The target is the archaeal H/ACA RNA-protein complex protein Gar1.

Target sequence: MIFGEKLRLLGRVKNVSHEGKLIVKADFAPAENALVVDGRKRKIGKVIKIFGPVRAPYVAIRPMRGQRALTIIGQELYIPPEGEHGKAKRRDGADRKMSRMQ

Starting binder sequence: QNEESEEEALEKWKEFIAFLKEAKEKLKKKPNNPEAQDIANMLEIMLEFLEEQPADDVAEVFKEFIISPDFWEEIKKFLNQ

Backbone model:
């Protein structure tokens, strides 16, 4: 790596929500609140929601700049090593959701 | 899950699908709330993924499907409104 630190590719921005949140189809489940950066390690935002198949989840990101940027669609986003530890693959996640409905 | 029959897994999956559909419909009734519309869109993405799965795969797919805890609490909160 040019900058000497390893970043893990999260995925490309597929969509920008009505409130300006970035939606990424990711290659892994990052930690909640993980820092998200671009390829130059510029801060893009924080992970706020994760859902879908554990090995290819959708990830919603709140951008740090506060302005929506349509040019960000298709941009590759990365997780620094600190954010990889929260990829807890809880087998009972769906069961817990269902039990909490009562 | 190795003790859970395919019928039990299918029933839990159908209950989950019904829950997500109900939550999505309630959120769509709040057109002036952009956060609600964002969540409804994410529920639609989940439903499209889940409903495409073959019945034979449902138990395995369901075990590997996740929703982050804070997001799950938000869904439940809107459903109670």
């Amino acid at each position: 790596m040019i900058f000497g630190e390893k970043l893990r590719l999260l995925g490309r921005v597929k969509n920008v929500s009505h409130e300006g949140k970035l939606i990424v189809k990711a290659d892994f489940a990052p930690a909640e609140n993980a820092l998200v950066v671009d390829g130059r390690k510029r801060k893009i935002g924080k992970v706020i929601k994760i859902f879908g198949p554990v090995r290819a989840p959708y990830v919603a990101i709140r951008p740090m700049r506060g302005q929506r940027a349509l040019t960000i669609i298709g941009q590759e986003l990365y997780i620094p090593p600190e954010g990889e530890h929260g990829k807890a693959k809880r087998r009972d996640g769906a069961d817990r959701k269902m039990s909490r409905m009562q | 899950q190795n003790e859970e029959s395919e019928e039990e897994a299918l029933e839990k999956w159908k209950e989950f699908i019904a829950f997500l559909k109900e939550a999505k419909e309630k959120l769509k009734k709040k057109p002036n709330n952009p956060e609600a519309q964002d969540i409804a869109n994410m529920l639609e993405i989940m439903l499209e993924f889940l409903e495409e799965q073959p019945a034979d795969d449902v138990a395995e797919v369901f075990k590997e499907f996740i929703i982050s805890p804070d997001f799950w609490e938000e869904i439940k909160k809107f459903l109670n409104q």

Every structure and binding outcome here is a prediction from a modeled interface, not a measurement.

## Mutant 1

Q: In the starting binder, E35 sits near the like-charged target residue E19, and E74 forms a salt bridge with target K49. What do E35K and E74A do together?

A: Predicted binding is much weaker, so the starting design remains the current lead. No reliable bound structure emerges. Lysine should suit a nearby glutamate, which makes the loss of the salt bridge the likelier cause, though neither substitution is tested alone.

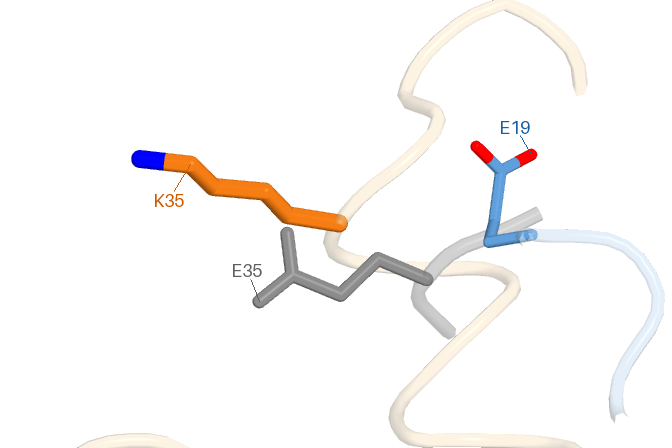
Binder substitution E35K near target E19, with the old side chain gray, the new one orange and target residues blue. Each close-up shows one of several predicted models, with close polar atoms joined by dashes; the text counts only contacts that most of the models share.

## Mutant 2

Q: Binder K12 grazes target D95. Binder loop residue S68 rests against target E32 and I50 and hydrogen-bonds to the I50 backbone. How does K12T with S68F fare?

A: The pair is expected to hurt badly and is dropped. Its placement on the target is uncertain. Phenylalanine lacks serine's hydroxyl and may be too bulky for a spot so close to the target backbone.

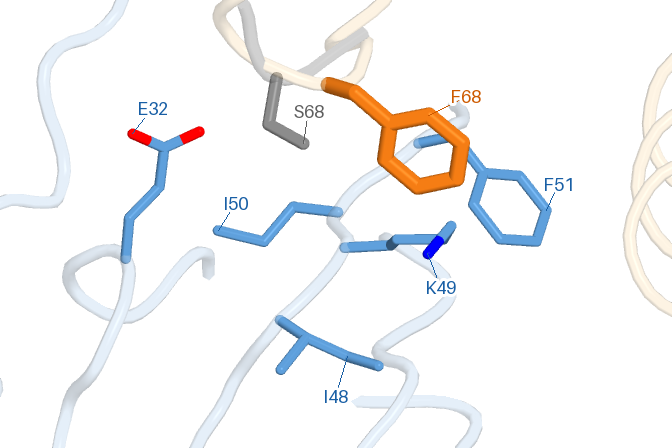
S68F laid onto the earlier design's pose, beside target E32, I50 and F51.

## Mutant 3

Q: Binder M46, in helix 2, packs against target F51, while binder E74 pairs with target K49. What follows from M46Q and E74R?

A: They are computed to be highly unfavorable, leaving the lead unchanged. The model finds no convincing complex. Glutamine brings a polar amide to an aromatic surface, and arginine turns attraction to K49 into repulsion, so either could be responsible.

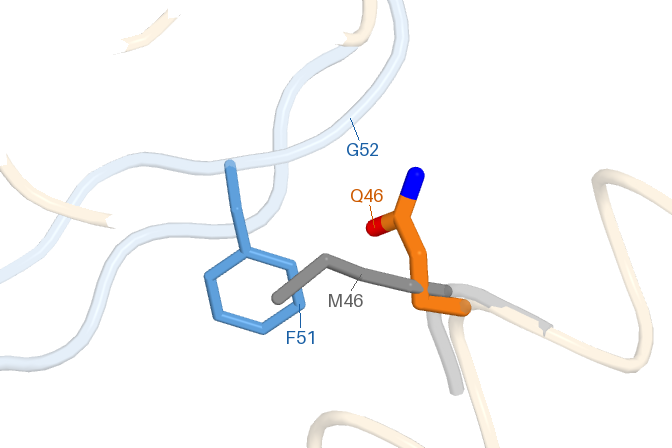
M46Q laid onto the earlier design's pose, near target F51 and G52.

## Mutant 4

Q: Binder D38 hydrogen-bonds to target S17 and the backbone of H18 and E19, and forms a salt bridge with K21. Binder E64 touches target V54 and shares a backbone hydrogen bond with it. What is the effect of D38E and E64D?

A: The combination is predicted to be neutral and is not adopted. The binder shifts, and its E38 loses the hydrogen bonds but keeps the K21 bridge and adds one to target K49. Binder M42 also reaches target I23, and D64 retains the V54 contacts. Gains and losses may roughly cancel.

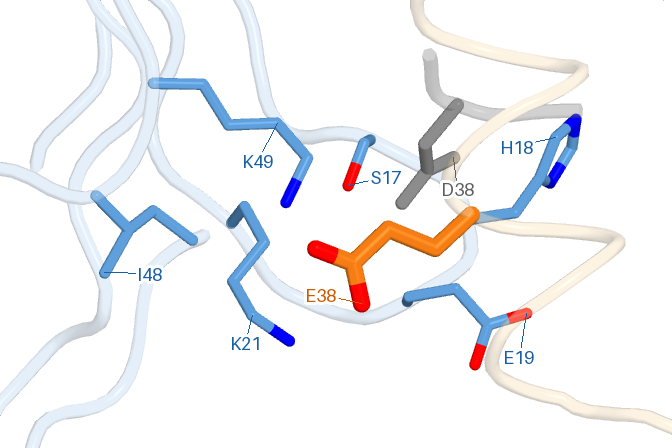
D38E among target S17, H18, E19, K21 and K49.

## Mutant 5

Q: Binder I66 lies against target V54 and makes a backbone hydrogen bond with target G52. What happens when I66N accompanies E74G, at the binder's salt bridge to target K49?

A: Predicted binding is far weaker, and both are discarded. No dependable binding arrangement is found. Asparagine is a poor partner for valine, while glycine removes the charge pair and may loosen the binder's helix 4.

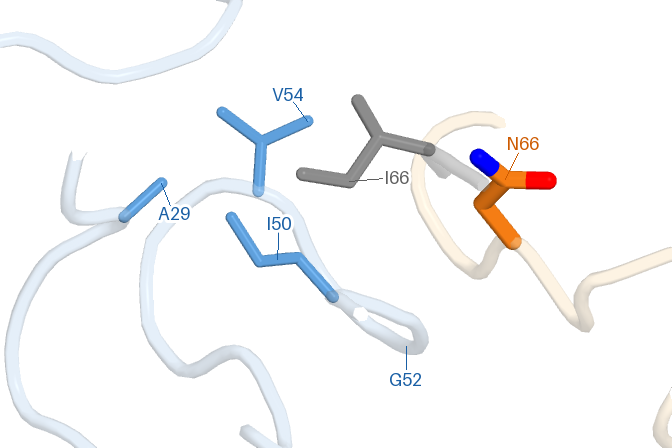
I66N near target I50, G52 and V54.

## Mutant 6

Q: Binder I66 contacts target G52 and V54, whereas its loop neighbor I67 only brushes target I50 and F51. How do I66V and I67V compare with the current lead?

A: They are predicted to be harmful, so both isoleucines stay. The valines keep the same partners, and elsewhere binder F65 gains target P53 while binder F19 loses target M101. The contacts offer no clear explanation, although smaller side chains may pack less snugly.

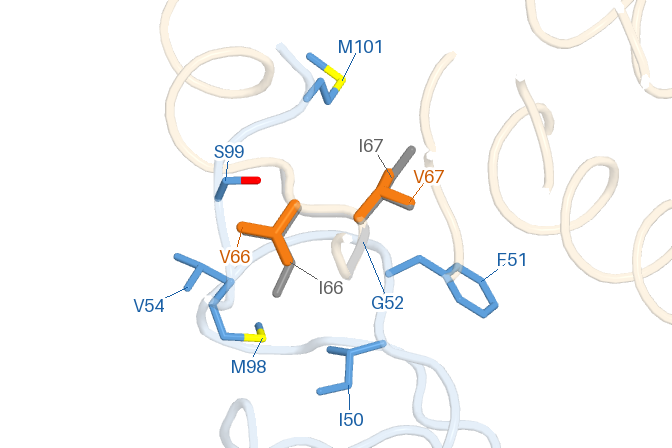
I66V and I67V, with the old binder laid onto the new pose, near target I50, F51, G52 and V54.

## Mutant 7

Q: Binder F49 packs against target P53, and binder E74 is the partner of target K49. What do F49N and E74S bring?

A: This mutant is computed to be strongly unfavorable and is set aside. It has no trustworthy bound model. Asparagine cannot reproduce an aromatic ring's fit against proline, and serine cannot form a salt bridge. Every E74 replacement so far accompanies a large predicted loss, suggesting that the acid matters, though each comes with a second substitution.

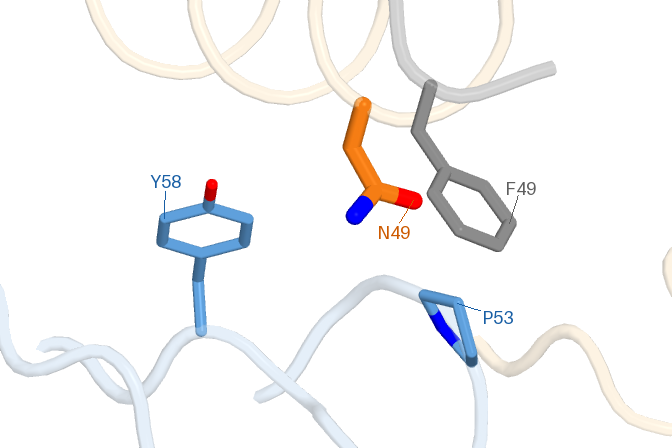
F49N beside target P53 and Y58.

## Mutant 8

Q: Binder E64 meets target V54 through packing and a backbone hydrogen bond, and binder I67 lightly touches target I50 and F51. What is the result of E64L with I67Y?

A: The pair is predicted to be severely deleterious, and the lead stands. The binder cannot be placed with confidence. Leucine could still make the backbone bond, so one possibility is that the large tyrosine distorts the loop running along the target.

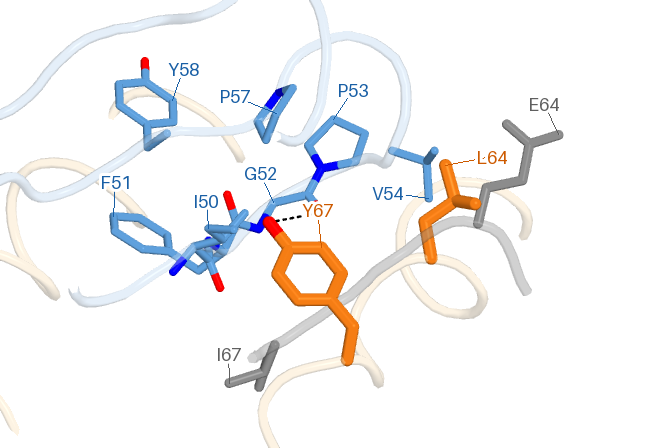
E64L and I67Y near target I50, F51, P53 and V54.

## Mutant 9

Q: In binder helix 2, P34 touches target E19, and M42 packs against target K49, F51 and A60. How do P34A and M42F change things?

A: Predicted binding is stronger, and this mutant becomes the current lead. Binder F42 packs against target I23, K49 and F51, while A34 only skims target H18 and E19. In the shifted complex, binder D38 gains a hydrogen bond to target H18 but loses its K21 salt bridge. The aromatic ring may fill this largely nonpolar patch better, and alanine may ease the helix into place. Their contributions cannot be separated.

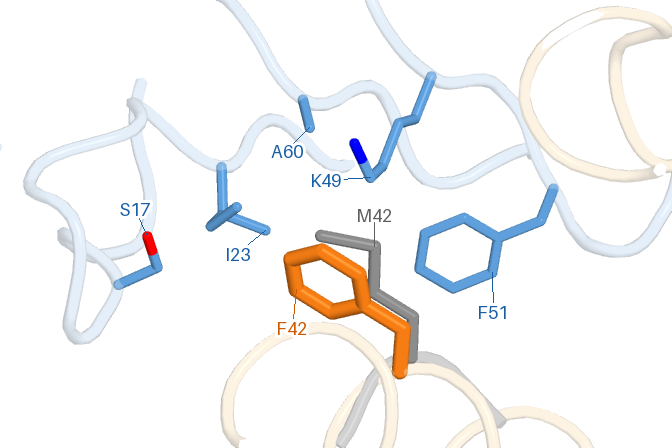
M42F with target S17, I23, K49, F51 and A60.

## Mutant 10

Q: In the new lead, binder M46 rests on target F51, and binder P69 makes marginal contact with target E32. What comes of M46W and P69S?

A: They are expected to hurt greatly, and neither is kept. Modeling yields no credible complex. Tryptophan may crowd the space beside F51, and replacing proline may relax the start of binder helix 4.

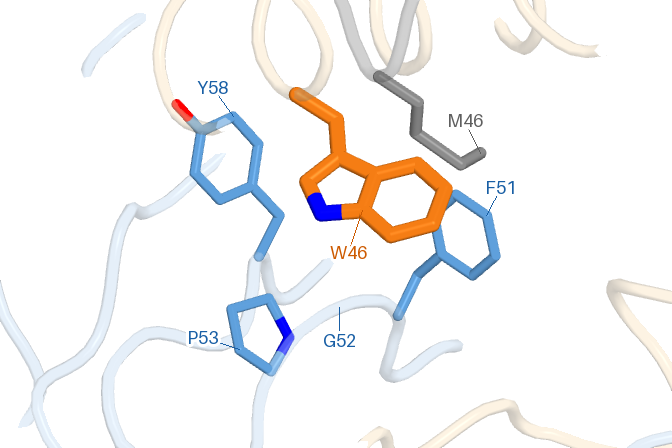
M46W near target F51, G52, P53 and Y58.

## Mutant 11

Q: Binder K12 now grazes target M98, and binder E35 presses against the like-charged target E19. What do K12E and E35K do?

A: The pair is predicted to be beneficial and is carried forward in the new current lead. The binder shifts, with K35 packing against target E19 and E12 making no steady target contact. Relief of charge repulsion is a plausible reason, though no new salt bridge appears and K12E may contribute. The result also points to E74A as the likelier problem in mutant 1, which shares E35K.

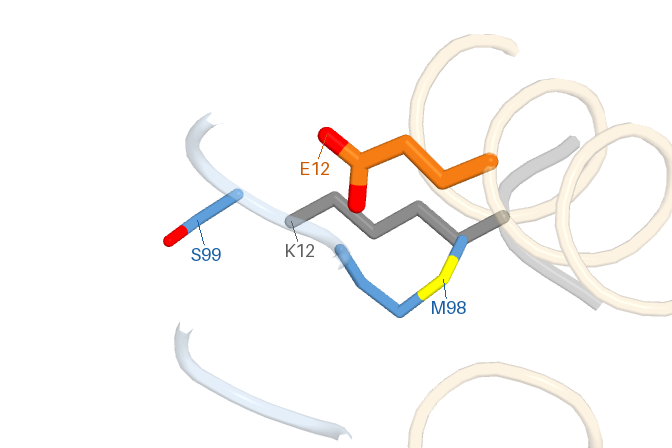
K12E near target M98 and S99.

## Mutant 12

Q: Binder D70 packs against target E32, despite their like charges, and hydrogen-bonds to it through its backbone. Binder W72 lies against target K97. How do D70N and W72M fare?

A: They are predicted to be harmless but offer no gain, so the lead is retained. Binder N70 keeps the hydrogen bond without the repulsion, while M72 has no stable target partner. After a shift, binder E12 forms a salt bridge with target R96, and binder F19 meets target M98. These changes may offset the lost tryptophan contact.

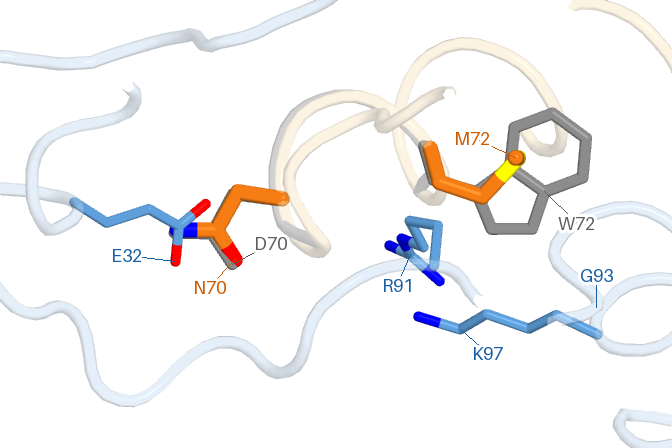
D70N and W72M with target E32, R91, G93 and K97.

## Mutant 13

Q: Binder I66 contacts target G52 and V54, while binder K76 has no steady contact with the target. What is the effect of I66V with K76E?

A: This mutant is computed to be very unfavorable and is not kept. Binder V66 preserves the old contacts and adds target R91, and E76 still has no partner, so the contacts do not explain the drop. Both mutants containing I66V lose ground, hinting that isoleucine fits better.

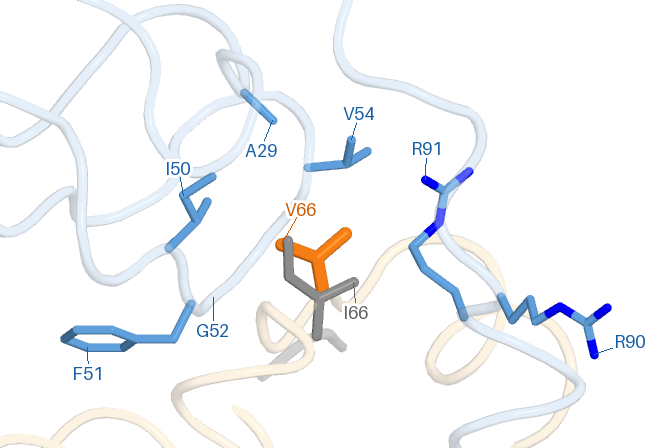
I66V near target G52, V54, R90 and R91.

## Mutant 14

Q: Binder I66 packs against target V54 and bonds to the G52 backbone, and binder D70 sits against target E32. What happens with I66E and D70G?

A: Predicted binding is much weaker, so the lead holds. Binder E66 keeps its partners and also touches target A88, while G70 retains only the backbone bond to E32. A charge beside nonpolar V54 may be costly, and glycine may destabilize helix 4.

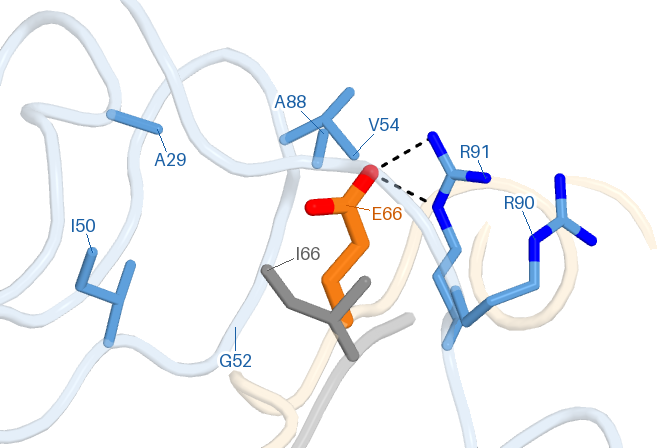
I66E among target G52, V54, A88 and R91.

## Mutant 15

Q: Binder P69 brushes target E32, and binder W72 packs against target K97. What do P69G and W72M do together?

A: They are predicted to be highly deleterious and are dropped. Binder G69 still brushes E32, but M72 loses K97. Since W72M is tolerated alongside D70N, suspicion falls on the flexibility of glycine at the start of helix 4. However, D70N could have masked a cost of W72M.

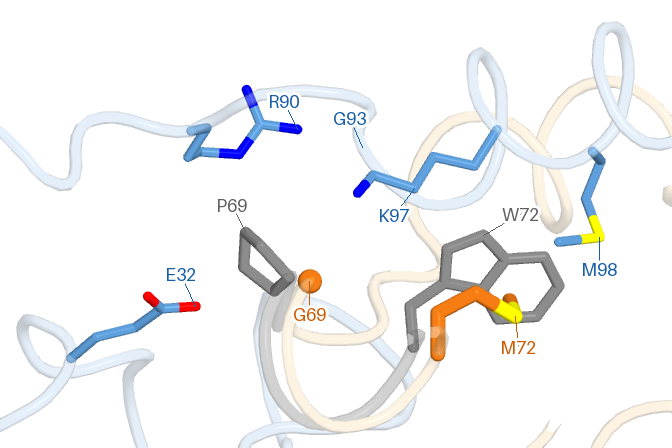
W72M and P69G near target E32, G93, K97 and M98.

## Mutant 16

Q: Binder F42 packs against target I23, K49 and F51, and binder E64 shares a backbone hydrogen bond with target V54. How does F42L with E64Q compare?

A: The pair is expected to hurt, and the lead is unchanged. Binder Q64 keeps its bond, but L42 no longer reaches I23. As the binder shifts, its Q37 and D38 lose packing against target H18 and E19, respectively. Leucine probably fills the patch less well than phenylalanine, though E64Q may share the blame.

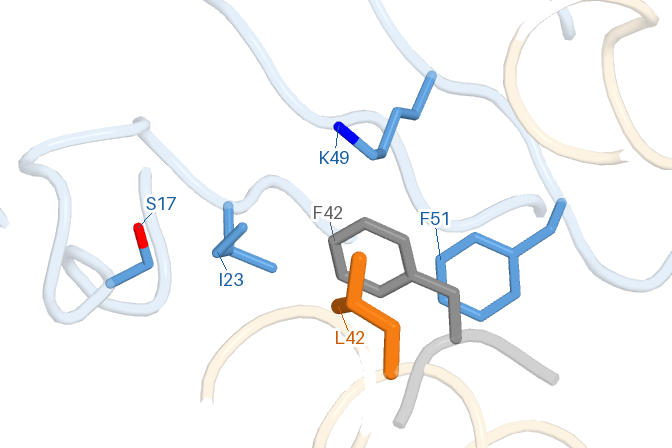
F42L with target S17, I23, K49 and F51.

## The best design

Mutant 11 is the best overall, carrying K12E, P34A, E35K and M42F. Its modeled interface is confident, and its predicted binding is far stronger than that of the starting design.

Final binder sequence: QNEESEEEALEEWKEFIAFLKEAKEKLKKKPNNAKAQDIANFLEIMLEFLEEQPADDVAEVFKEFIISPDFWEEIKKFLNQ

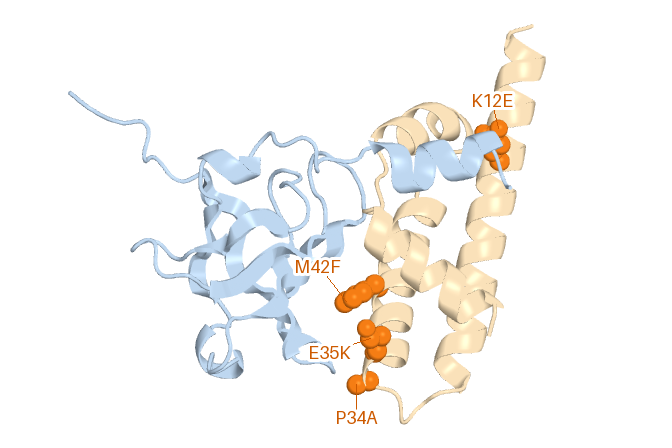
The final complex, with the target pale blue, the binder pale orange and side chains that differ from the start as orange spheres.

## What Gar1 wants from a binder

Because the substitutions come in pairs, preferences at single positions are inferences. The predictions favor a nonpolar core around target F51, supplied by binder F42, I45, M46 and F71, with binder F49 against target P53. Phenylalanine appears preferable to methionine or leucine at binder position 42.

Along target I50 to V54, they favor a binder segment that makes backbone hydrogen bonds from positions 64, 66 and 68, with isoleucine at 66 and 67 and a small serine at 68, followed by proline at 69. Around this core, they favor an acid at binder position 74 for target K49, lysine at 35 beside target E19, and alanine at 34. Binder D38 hydrogen-bonds to target S17 and H18, though glutamate appears tolerable there.

The predictions argue against losing the E74 salt bridge, putting polar side chains at binder positions 46, 49 or 66, adding bulky rings at 46, 67 or 68, and introducing glycine into helix 4.